Designing a minibinder against acetyl-coenzyme A synthetase

An isoleucine, set in a loop between a proline and an arginine, marked this site on acetyl-coenzyme A synthetase. Tyrosines, a serine and glycine pair, and another proline and arginine completed a surface made mostly of loops.

The target sequence was: MGRKDDVIKSSGYRIGPFEVESALLEHEAVLEAAITGVPDPIRGQIVKATIVLKAGYLPSDALKREIQNHVKRVTAPYKYPRLIDFTESLPKTASGKIRRAALR

The starting design, a helical minibinder of 80 residues, was: SSPMDLKYIRYMIELLKDPKNFEKIAALSSKEKTELVLDMSWDSGLKKGEMVMILKNIEKGDREGLINEFKKVLKKKENQ

Co-folded model of the target and the binder:
């Protein structure tokens, strides 16, 4: 299903969640990722990534920064997730689709 | 990965036209103001000298000075 429908408006940019999610999935540590927009008083919205790590990787601030830098490099500096939450699983509907509303 | 994006600078100029938006920035702690300017640098490709001048105007509470600094940055980039 197209994640493009939930455009994130951040600092005057229009950011497609699909592009950011695809960049996240290229990172060796990332098993699953979901992108959401969350409110921000300066930027309007900011990009939040909820990430399930592959086995052998542990949550850390260093890993968050590495993932952010990866997204900056492969997309654009304004598209990176400014918030990253690591989780053991993504919430899903009965049909198996990610429930992004639960990730605010 | 492309050069500086002028769109963010234009966004900041428009945002700062409303004094209430500047009040949100001015109410930040000194650490938060520094972090905001560093974050802006990444978004816009600001040079260190530009970051210093922007931070000074935020710390002084000078909205018009801040707008003028962004306009200077914008003008330099558009004339390249």
């Amino acid at each position: 299903m197209g994640r493009k429908d939930d455009v994130i408006k951040s600092s005057g940019y229009r950011i497609g969640p699909f592009e950011v999610e695809s960049a996240l999935l290229e990172h060796e540590a990332v098993l699953e990722a979901a992108i959401t927009g969350v409110p921000d008083p300066i930027r309007g919205q900011i990009v939040k990534a909820t990430i399930v790590l592959k086995a052998g990787y542990l949550p850390s601030d260093a890993l968050k920064r590495e993932i952010q830098n990866h997204v900056k490099r492969v997309t654009a500096p304004y598209k990176y997730p400014r918030l990253i939450d690591f989780t053991e699983s993504l919430p899903k509907t009965a049909s198996g689709k990610i429930r992004r509303a639960a990730l605010r | 990965s492309s050069p500086m994006d002028l769109k963010y600078i234009r966004y900041m100029i428009e945002l700062l036209k409303d004094p209430k938006n500047f009040e949100k920035i001015a109410a930040l702690s000194s650490k938060e103001k520094t972090e905001l300017v560093l974050d802006m640098s990444w978004d816009s490709g600001l040079k260190k000298g530009e970051m210093v001048m922007i931070l000074k105007n935020i710390e002084k509470g000078d909205r018009e000075g801040l707008i003028n600094e962004f306009k200077k940055v914008l003008k330099k980039k558009e004339n390249q």

All structures and changes in binding described here were computed, and none was measured. Each mutant was made from the working design, meaning the best one so far, and mutations always refer to the binder.

I25L/W42R/K60D was disfavored by the calculation. It reshaped a hydrophobic side chain in helix 2, replaced an aromatic ring with a positive charge in helix 3, and reversed a charge in helix 4. Neither the start nor the mutant could be placed reliably on the target, so no contact explained the difference.

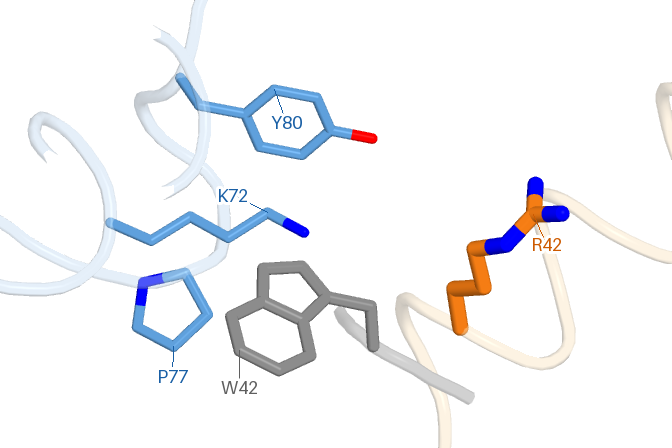
W42R is shown near target K72, P77 and Y80, with the old side chain gray, the new one orange and target residues blue. Throughout, dashed lines are the polar contacts of just the one model drawn; the description keeps to bonds found in a majority of the models.

L15Y left predicted binding about the same. A larger, aromatic side chain in helix 1 was not enough to give the binder a definite position, and the starting sequence remained the working design.

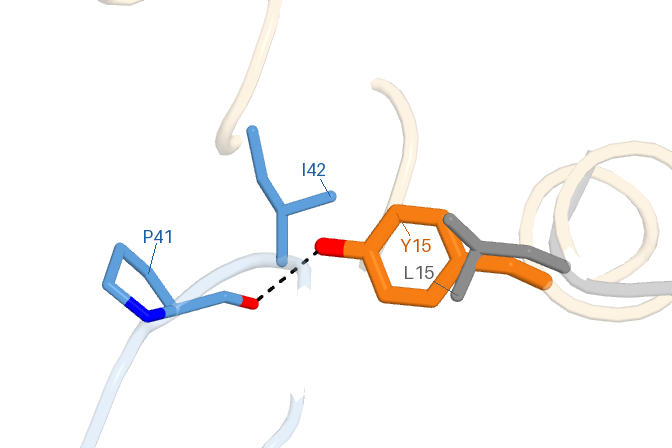
L15Y is shown beside target P41 and I42.

With K7R/L15Y/D43E, predicted affinity rose, and this mutant became the working design. A defined interface appeared. From helix 1, R7 lay against target Y13, while Y15 hydrogen bonded to the backbone of target P41 and rested on target I42. From helix 3, E43 formed salt bridges with target R43 and R82. Glutamate reaches one carbon farther than aspartate, which may have helped it meet these arginines. L15Y had been insufficient alone, but the credit could not be divided further.

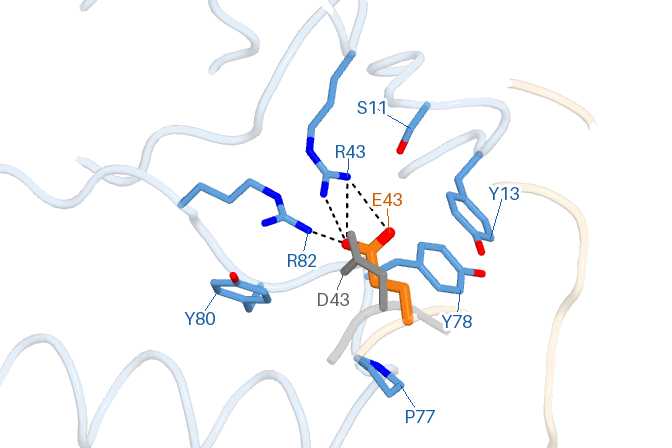
D43E is shown among target residues including Y13, R43, Y78 and R82.

D5E was predicted to be harmful and was dropped. D5, in the loop before helix 1, had only grazed target Y13, yet lengthening it left the binder's placement uncertain. So slight a contact did not explain the loss.

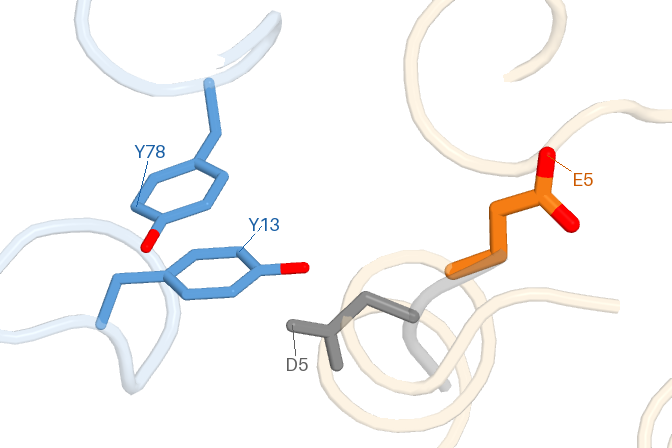
D5E is shown with target Y13 and Y78.

Y11F made the modelled interaction much weaker. In helix 1, Y11 had nestled against target S11, G12 and R43 and hydrogen bonded to the backbone of target I42. Phenylalanine lacks only the hydroxyl, and without it the binder had no dependable pose. That hydrogen bond probably helped to anchor this version of the interface.

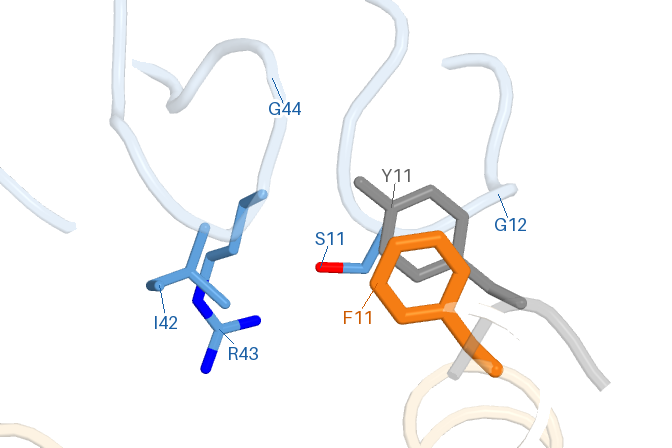
Y11F is shown with target S11, G12, I42, R43 and G44.

The calculation strongly disfavored Y8F/L28E/L36I. Y8 of helix 1 had touched target S11, Y13 and R43, with a hydrogen bond to the arginine. L28, in a loop, had brushed target I42, and L36 of helix 3 had pressed against it. The mutant had no clear docking position. The missing hydroxyl, a charge beside a hydrophobic residue, or the altered branching at position 36 could each have contributed.

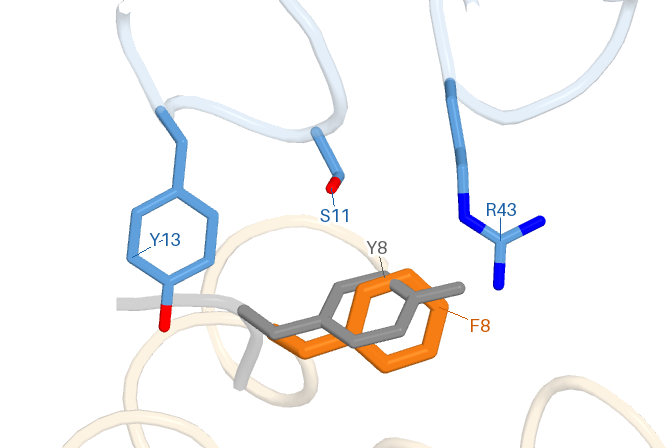
Y8F is shown with target S11, Y13 and R43.

Predicted affinity fell sharply with Y11F/K24E/E43D. These mutations removed the Y11 hydroxyl, reversed the charge of a helix 2 lysine that had leaned on target P41, and shortened the acid that had paired with target R43 and R82. No reliable complex emerged. Since Y11F had been very costly alone, little could be concluded about the other two.

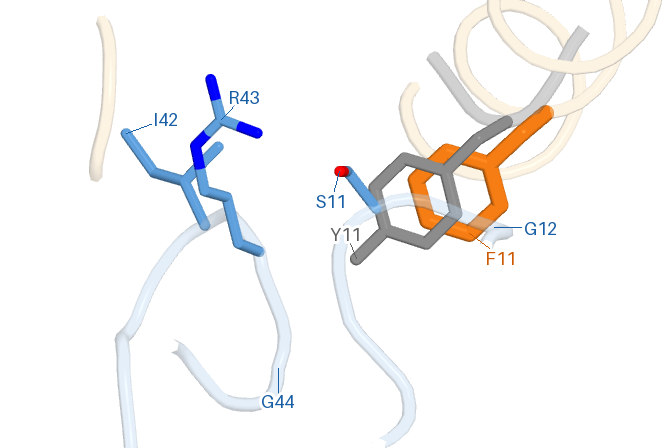
Y11F is shown with target S11, G12, I42 and R43, with the mutant laid onto the earlier design's pose.

For D5E/R7K/G45A, predicted binding was weaker, and the working design stayed as it was. K7 still lay against target Y13, as the arginine had, and binder M4 gained a contact with the same ring. E5 lost the aspartate's faint touch on that tyrosine, and loop position 45 made no lasting contact as either glycine or alanine. These small shifts offered no clear cause, although D5E had already been disfavored alone.

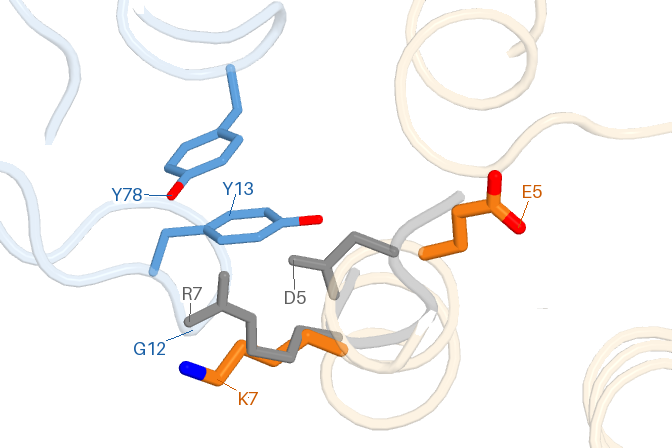
R7K and D5E are shown with target G12, Y13 and Y78.

K24V was predicted to be helpful and was carried forward. The lysine had contacted only target P41, whereas valine met both P41 and I42. A compact, uncharged side chain probably suited these two nonpolar residues better than a long, charged one. Binder Y11 also gained packing against target I42, and binder E43 against target Y78, suggesting that the interface had settled more closely.

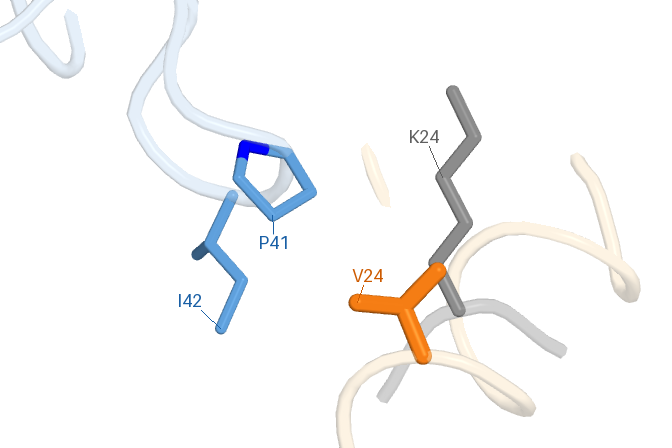
K24V is shown beside target P41 and I42.

The modelled interaction got stronger with R7I, which joined the working design. By this stage R7 had both rested on target Y13 and hydrogen bonded to target Y78. Isoleucine gave up that bond but fitted against target G12 as well as Y13. Binder M4 also gained packing and a backbone hydrogen bond with target Y13. Glycine leaves room for a branched side chain to approach, and the closer fit may have outweighed the lost polar contact.

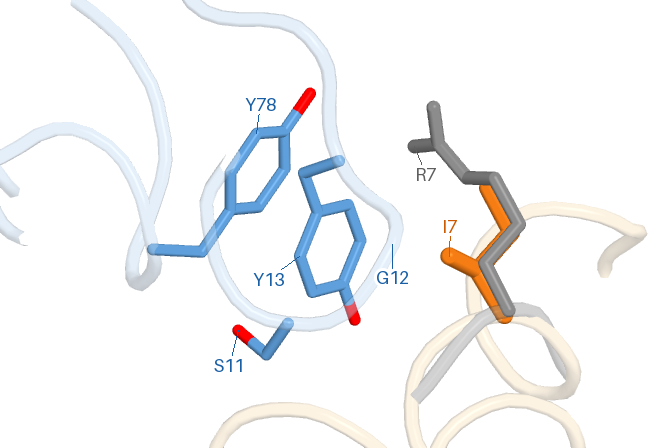
R7I is shown with target S11, G12, Y13 and Y78.

M4L/Y11F/M12W was predicted to be very harmful. Loop residue 4 left target Y13 and Y78 for P77. F11 kept only target S11, losing the tyrosine's packing against target G12, I42 and R43 and its hydrogen bonds to the backbone of the latter two. W12 of helix 1 pressed on target I42 and R43, where methionine had merely skimmed I42. Binder Y8 moved from target R43 to Y78, and binder Y15 lost its bond to target P41. The bulky tryptophan, the missing hydroxyl or both may have shifted helix 1.

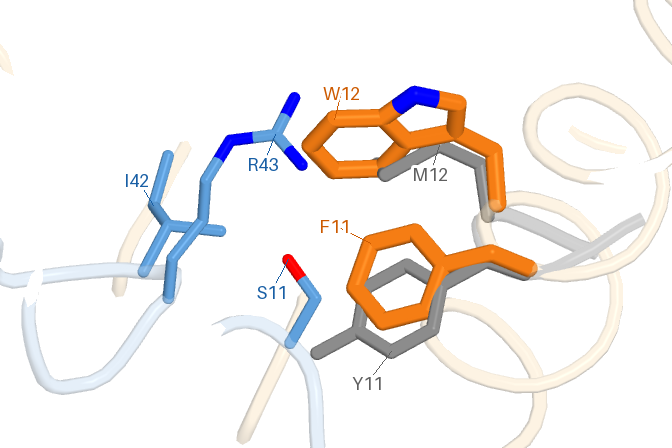
Y11F and M12W are shown with target S11, I42 and R43, with the old binder laid onto the new pose.

M4L alone was predicted to be harmless, but it brought no gain and was not kept. Leucine only brushed target Y13 and Y78, giving up methionine's packing and its backbone hydrogen bond. Binder E43 gained a backbone hydrogen bond to target Y13, while binder W42 lost contact with target P77. Position 4 thus seemed tolerant, which pointed to Y11F or M12W as the source of the preceding loss.

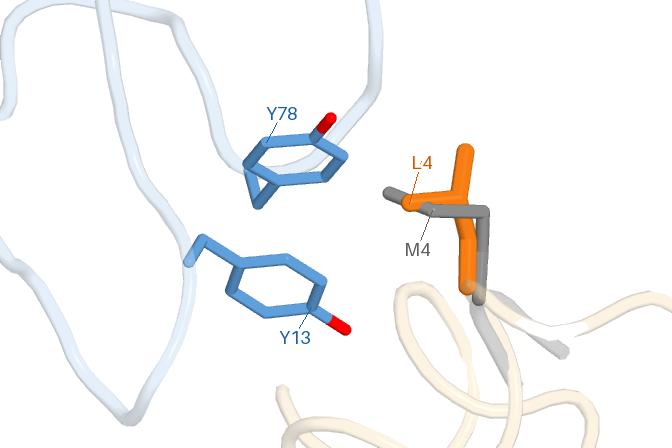
M4L is shown with target Y13 and Y78.

I7R/Y11F/E43L was favored by the calculation and became the working design. R7 lay against target Y13 and Y78, where isoleucine had met G12 and Y13, and binder M4 lost its contacts with both tyrosines. F11 lacked the hydrogen bonds to the target backbone but retained packing against target S11, G12, I42 and R43. L43 exchanged the salt bridges to target R43 and R82 for a seat among the rings of target Y13, P77 and Y78, a natural setting for leucine. Every earlier mutant containing Y11F had fared far worse. Perhaps the new hydrophobic packing made the hydroxyl dispensable, although no single mutant tested this.

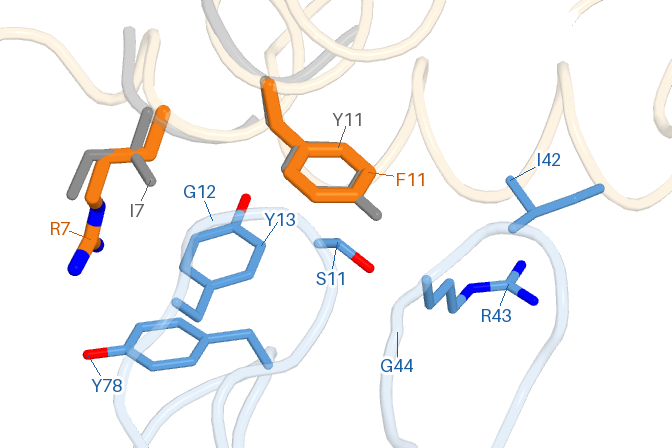
Y11F and I7R are shown among target residues including G12, Y13, I42, R43 and Y78.

Predicted binding was far weaker for R7Y/Y15F/L28F, which could not be docked with confidence. R7 had spanned target Y13 and Y78, Y15 had bonded to the backbone of target P41, and both Y15 and L28 had rested on target I42. Phenylalanine at 15 could not make that bond, and rigid rings at 7 and 28 may have crowded the interface, but these effects were not separated.

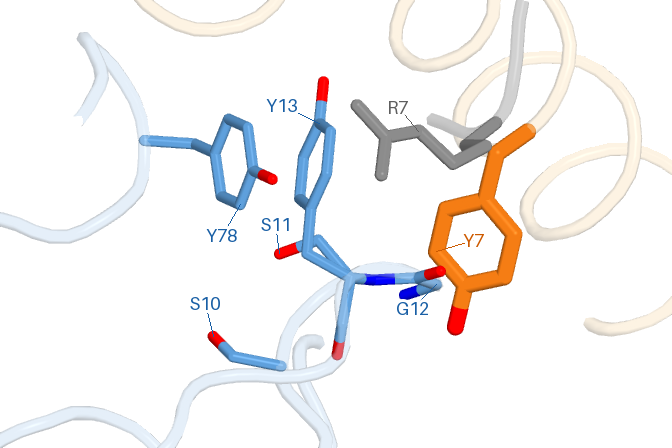
R7Y is shown with target S11, G12, Y13 and Y78, with the mutant laid onto the earlier design's pose.

R7K/F11Y/V24K brought a large fall in predicted affinity. R7 had contacted the two target tyrosines, F11 the patch around target G12 and I42, and V24 target I42, whereas the mutant had no settled position. Returning lysine to 24 undid an earlier gain and plausibly contributed. Restoring the hydroxyl at 11 did not preserve the interface in this company.

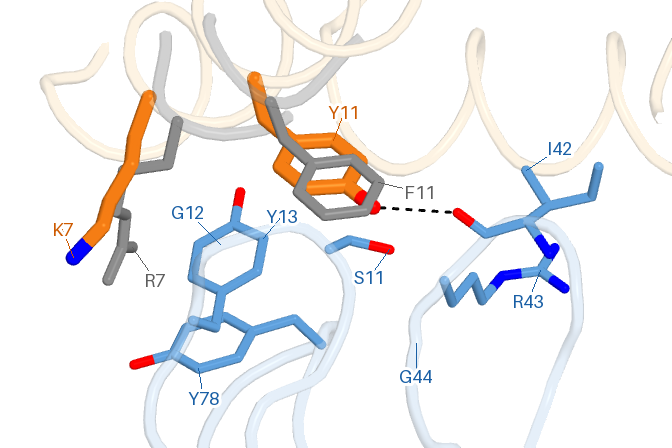
F11Y and R7K are shown among target residues including G12, Y13, I42, R43 and Y78.

F11E/V24K/V73I was heavily disfavored in the modelling, and its placement was uncertain. V73, in helix 5, had made no persistent contact with the target. F11 and V24 had both packed against target I42, so putting charges at those two hydrophobic positions was the likelier cause.

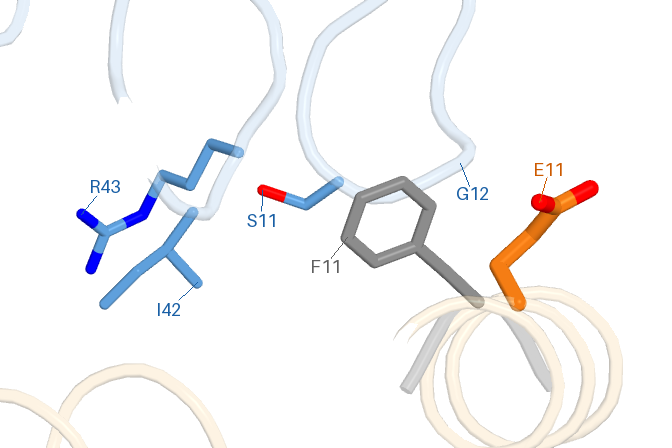
F11E is shown with target S11, G12, I42 and R43, with the mutant laid onto the earlier design's pose.

With Y8L/L28E/L43M, the modelled interaction got much weaker, although a defined complex remained. L8 kept target Y13 but lost the tyrosine's contact with target S11 and its hydrogen bond to target R43. E28 still touched target I42, now bringing a charge to it. M43 held target P77 and Y78 but not Y13. Binder D5 gained packing and a hydrogen bond with target Y13, while binder R7 lost target Y78 and binder F11 lost target G12. Several losses probably added up.

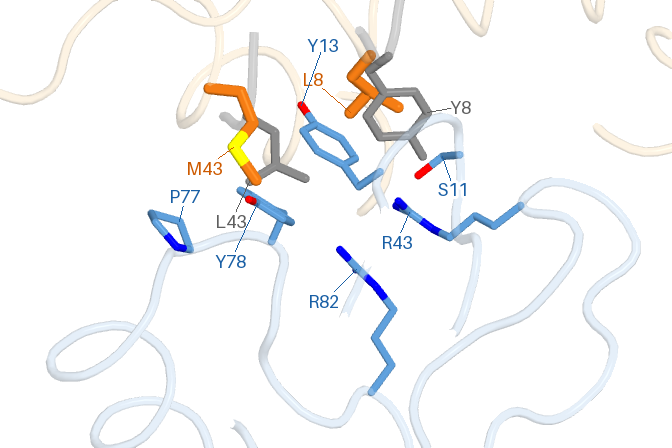
L43M and Y8L are shown with target S11, Y13, R43, P77, Y78 and R82.

Predicted affinity dropped steeply for F11W/I25E/D39E, and no trustworthy pose remained. F11 had fitted against target S11, G12, I42 and R43, I25 of helix 2 had packed against target I42, and D39 of helix 3 had formed salt bridges with target R43 and R82. An oversized ring, a charge against the isoleucine or a displaced carboxylate could each have been responsible.

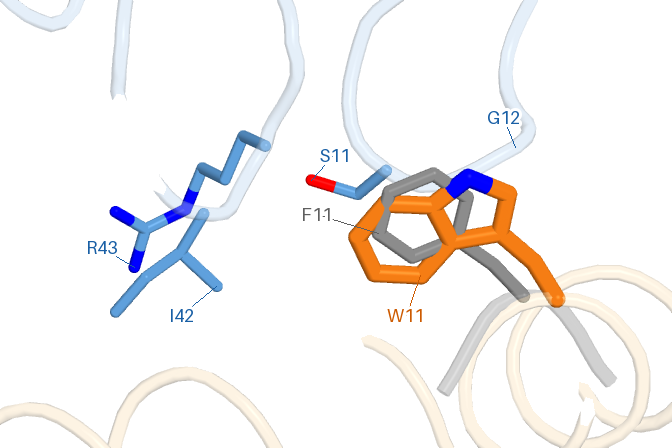
F11W is shown with target S11, G12, I42 and R43, with the mutant laid onto the earlier design's pose.

The best design overall was the one produced by I7R/Y11F/E43L. It differed from the start by K7R/Y11F/L15Y/K24V/D43L, had a confidently modelled interface, and was predicted to bind far better.

Its sequence was: SSPMDLRYIRFMIEYLKDPKNFEVIAALSSKEKTELVLDMSWLSGLKKGEMVMILKNIEKGDREGLINEFKKVLKKKENQ

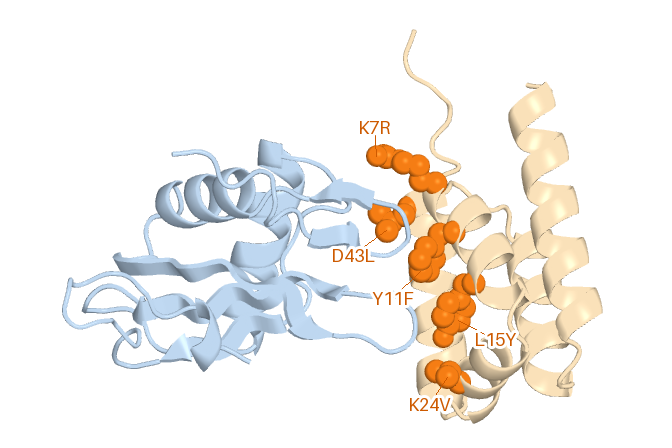
The final complex is shown with the target pale blue, the binder pale orange and the side chains that differ from the start as orange spheres.

Taken together, the predictions favored a hydrophobic collar around target I42, built from binder F11, Y15, V24, I25, L28 and L36. Valine in place of lysine at 24 was the clearest single gain there. A second patch, target Y13, P77 and Y78, accepted leucine at binder position 43, with arginine at 7 lying across the tyrosines. Isoleucine at 7 was preferred while the binder still carried Y11 and E43. Polar contacts bordered this packing: binder Y8 hydrogen bonded to target R43, binder Y15 bonded to the backbone of target P41, and binder D39 paired with target R43 and R82.

At binder position 11, the predictions favored a six-membered aromatic ring, as tyrosine alongside E43 or as phenylalanine alongside R7 and L43. They disfavored mutants that put charges around target I42, introduced tryptophan at 11 or 12, or removed the hydroxyl at 8 or 15, although each of these warnings came from mutations made in combination.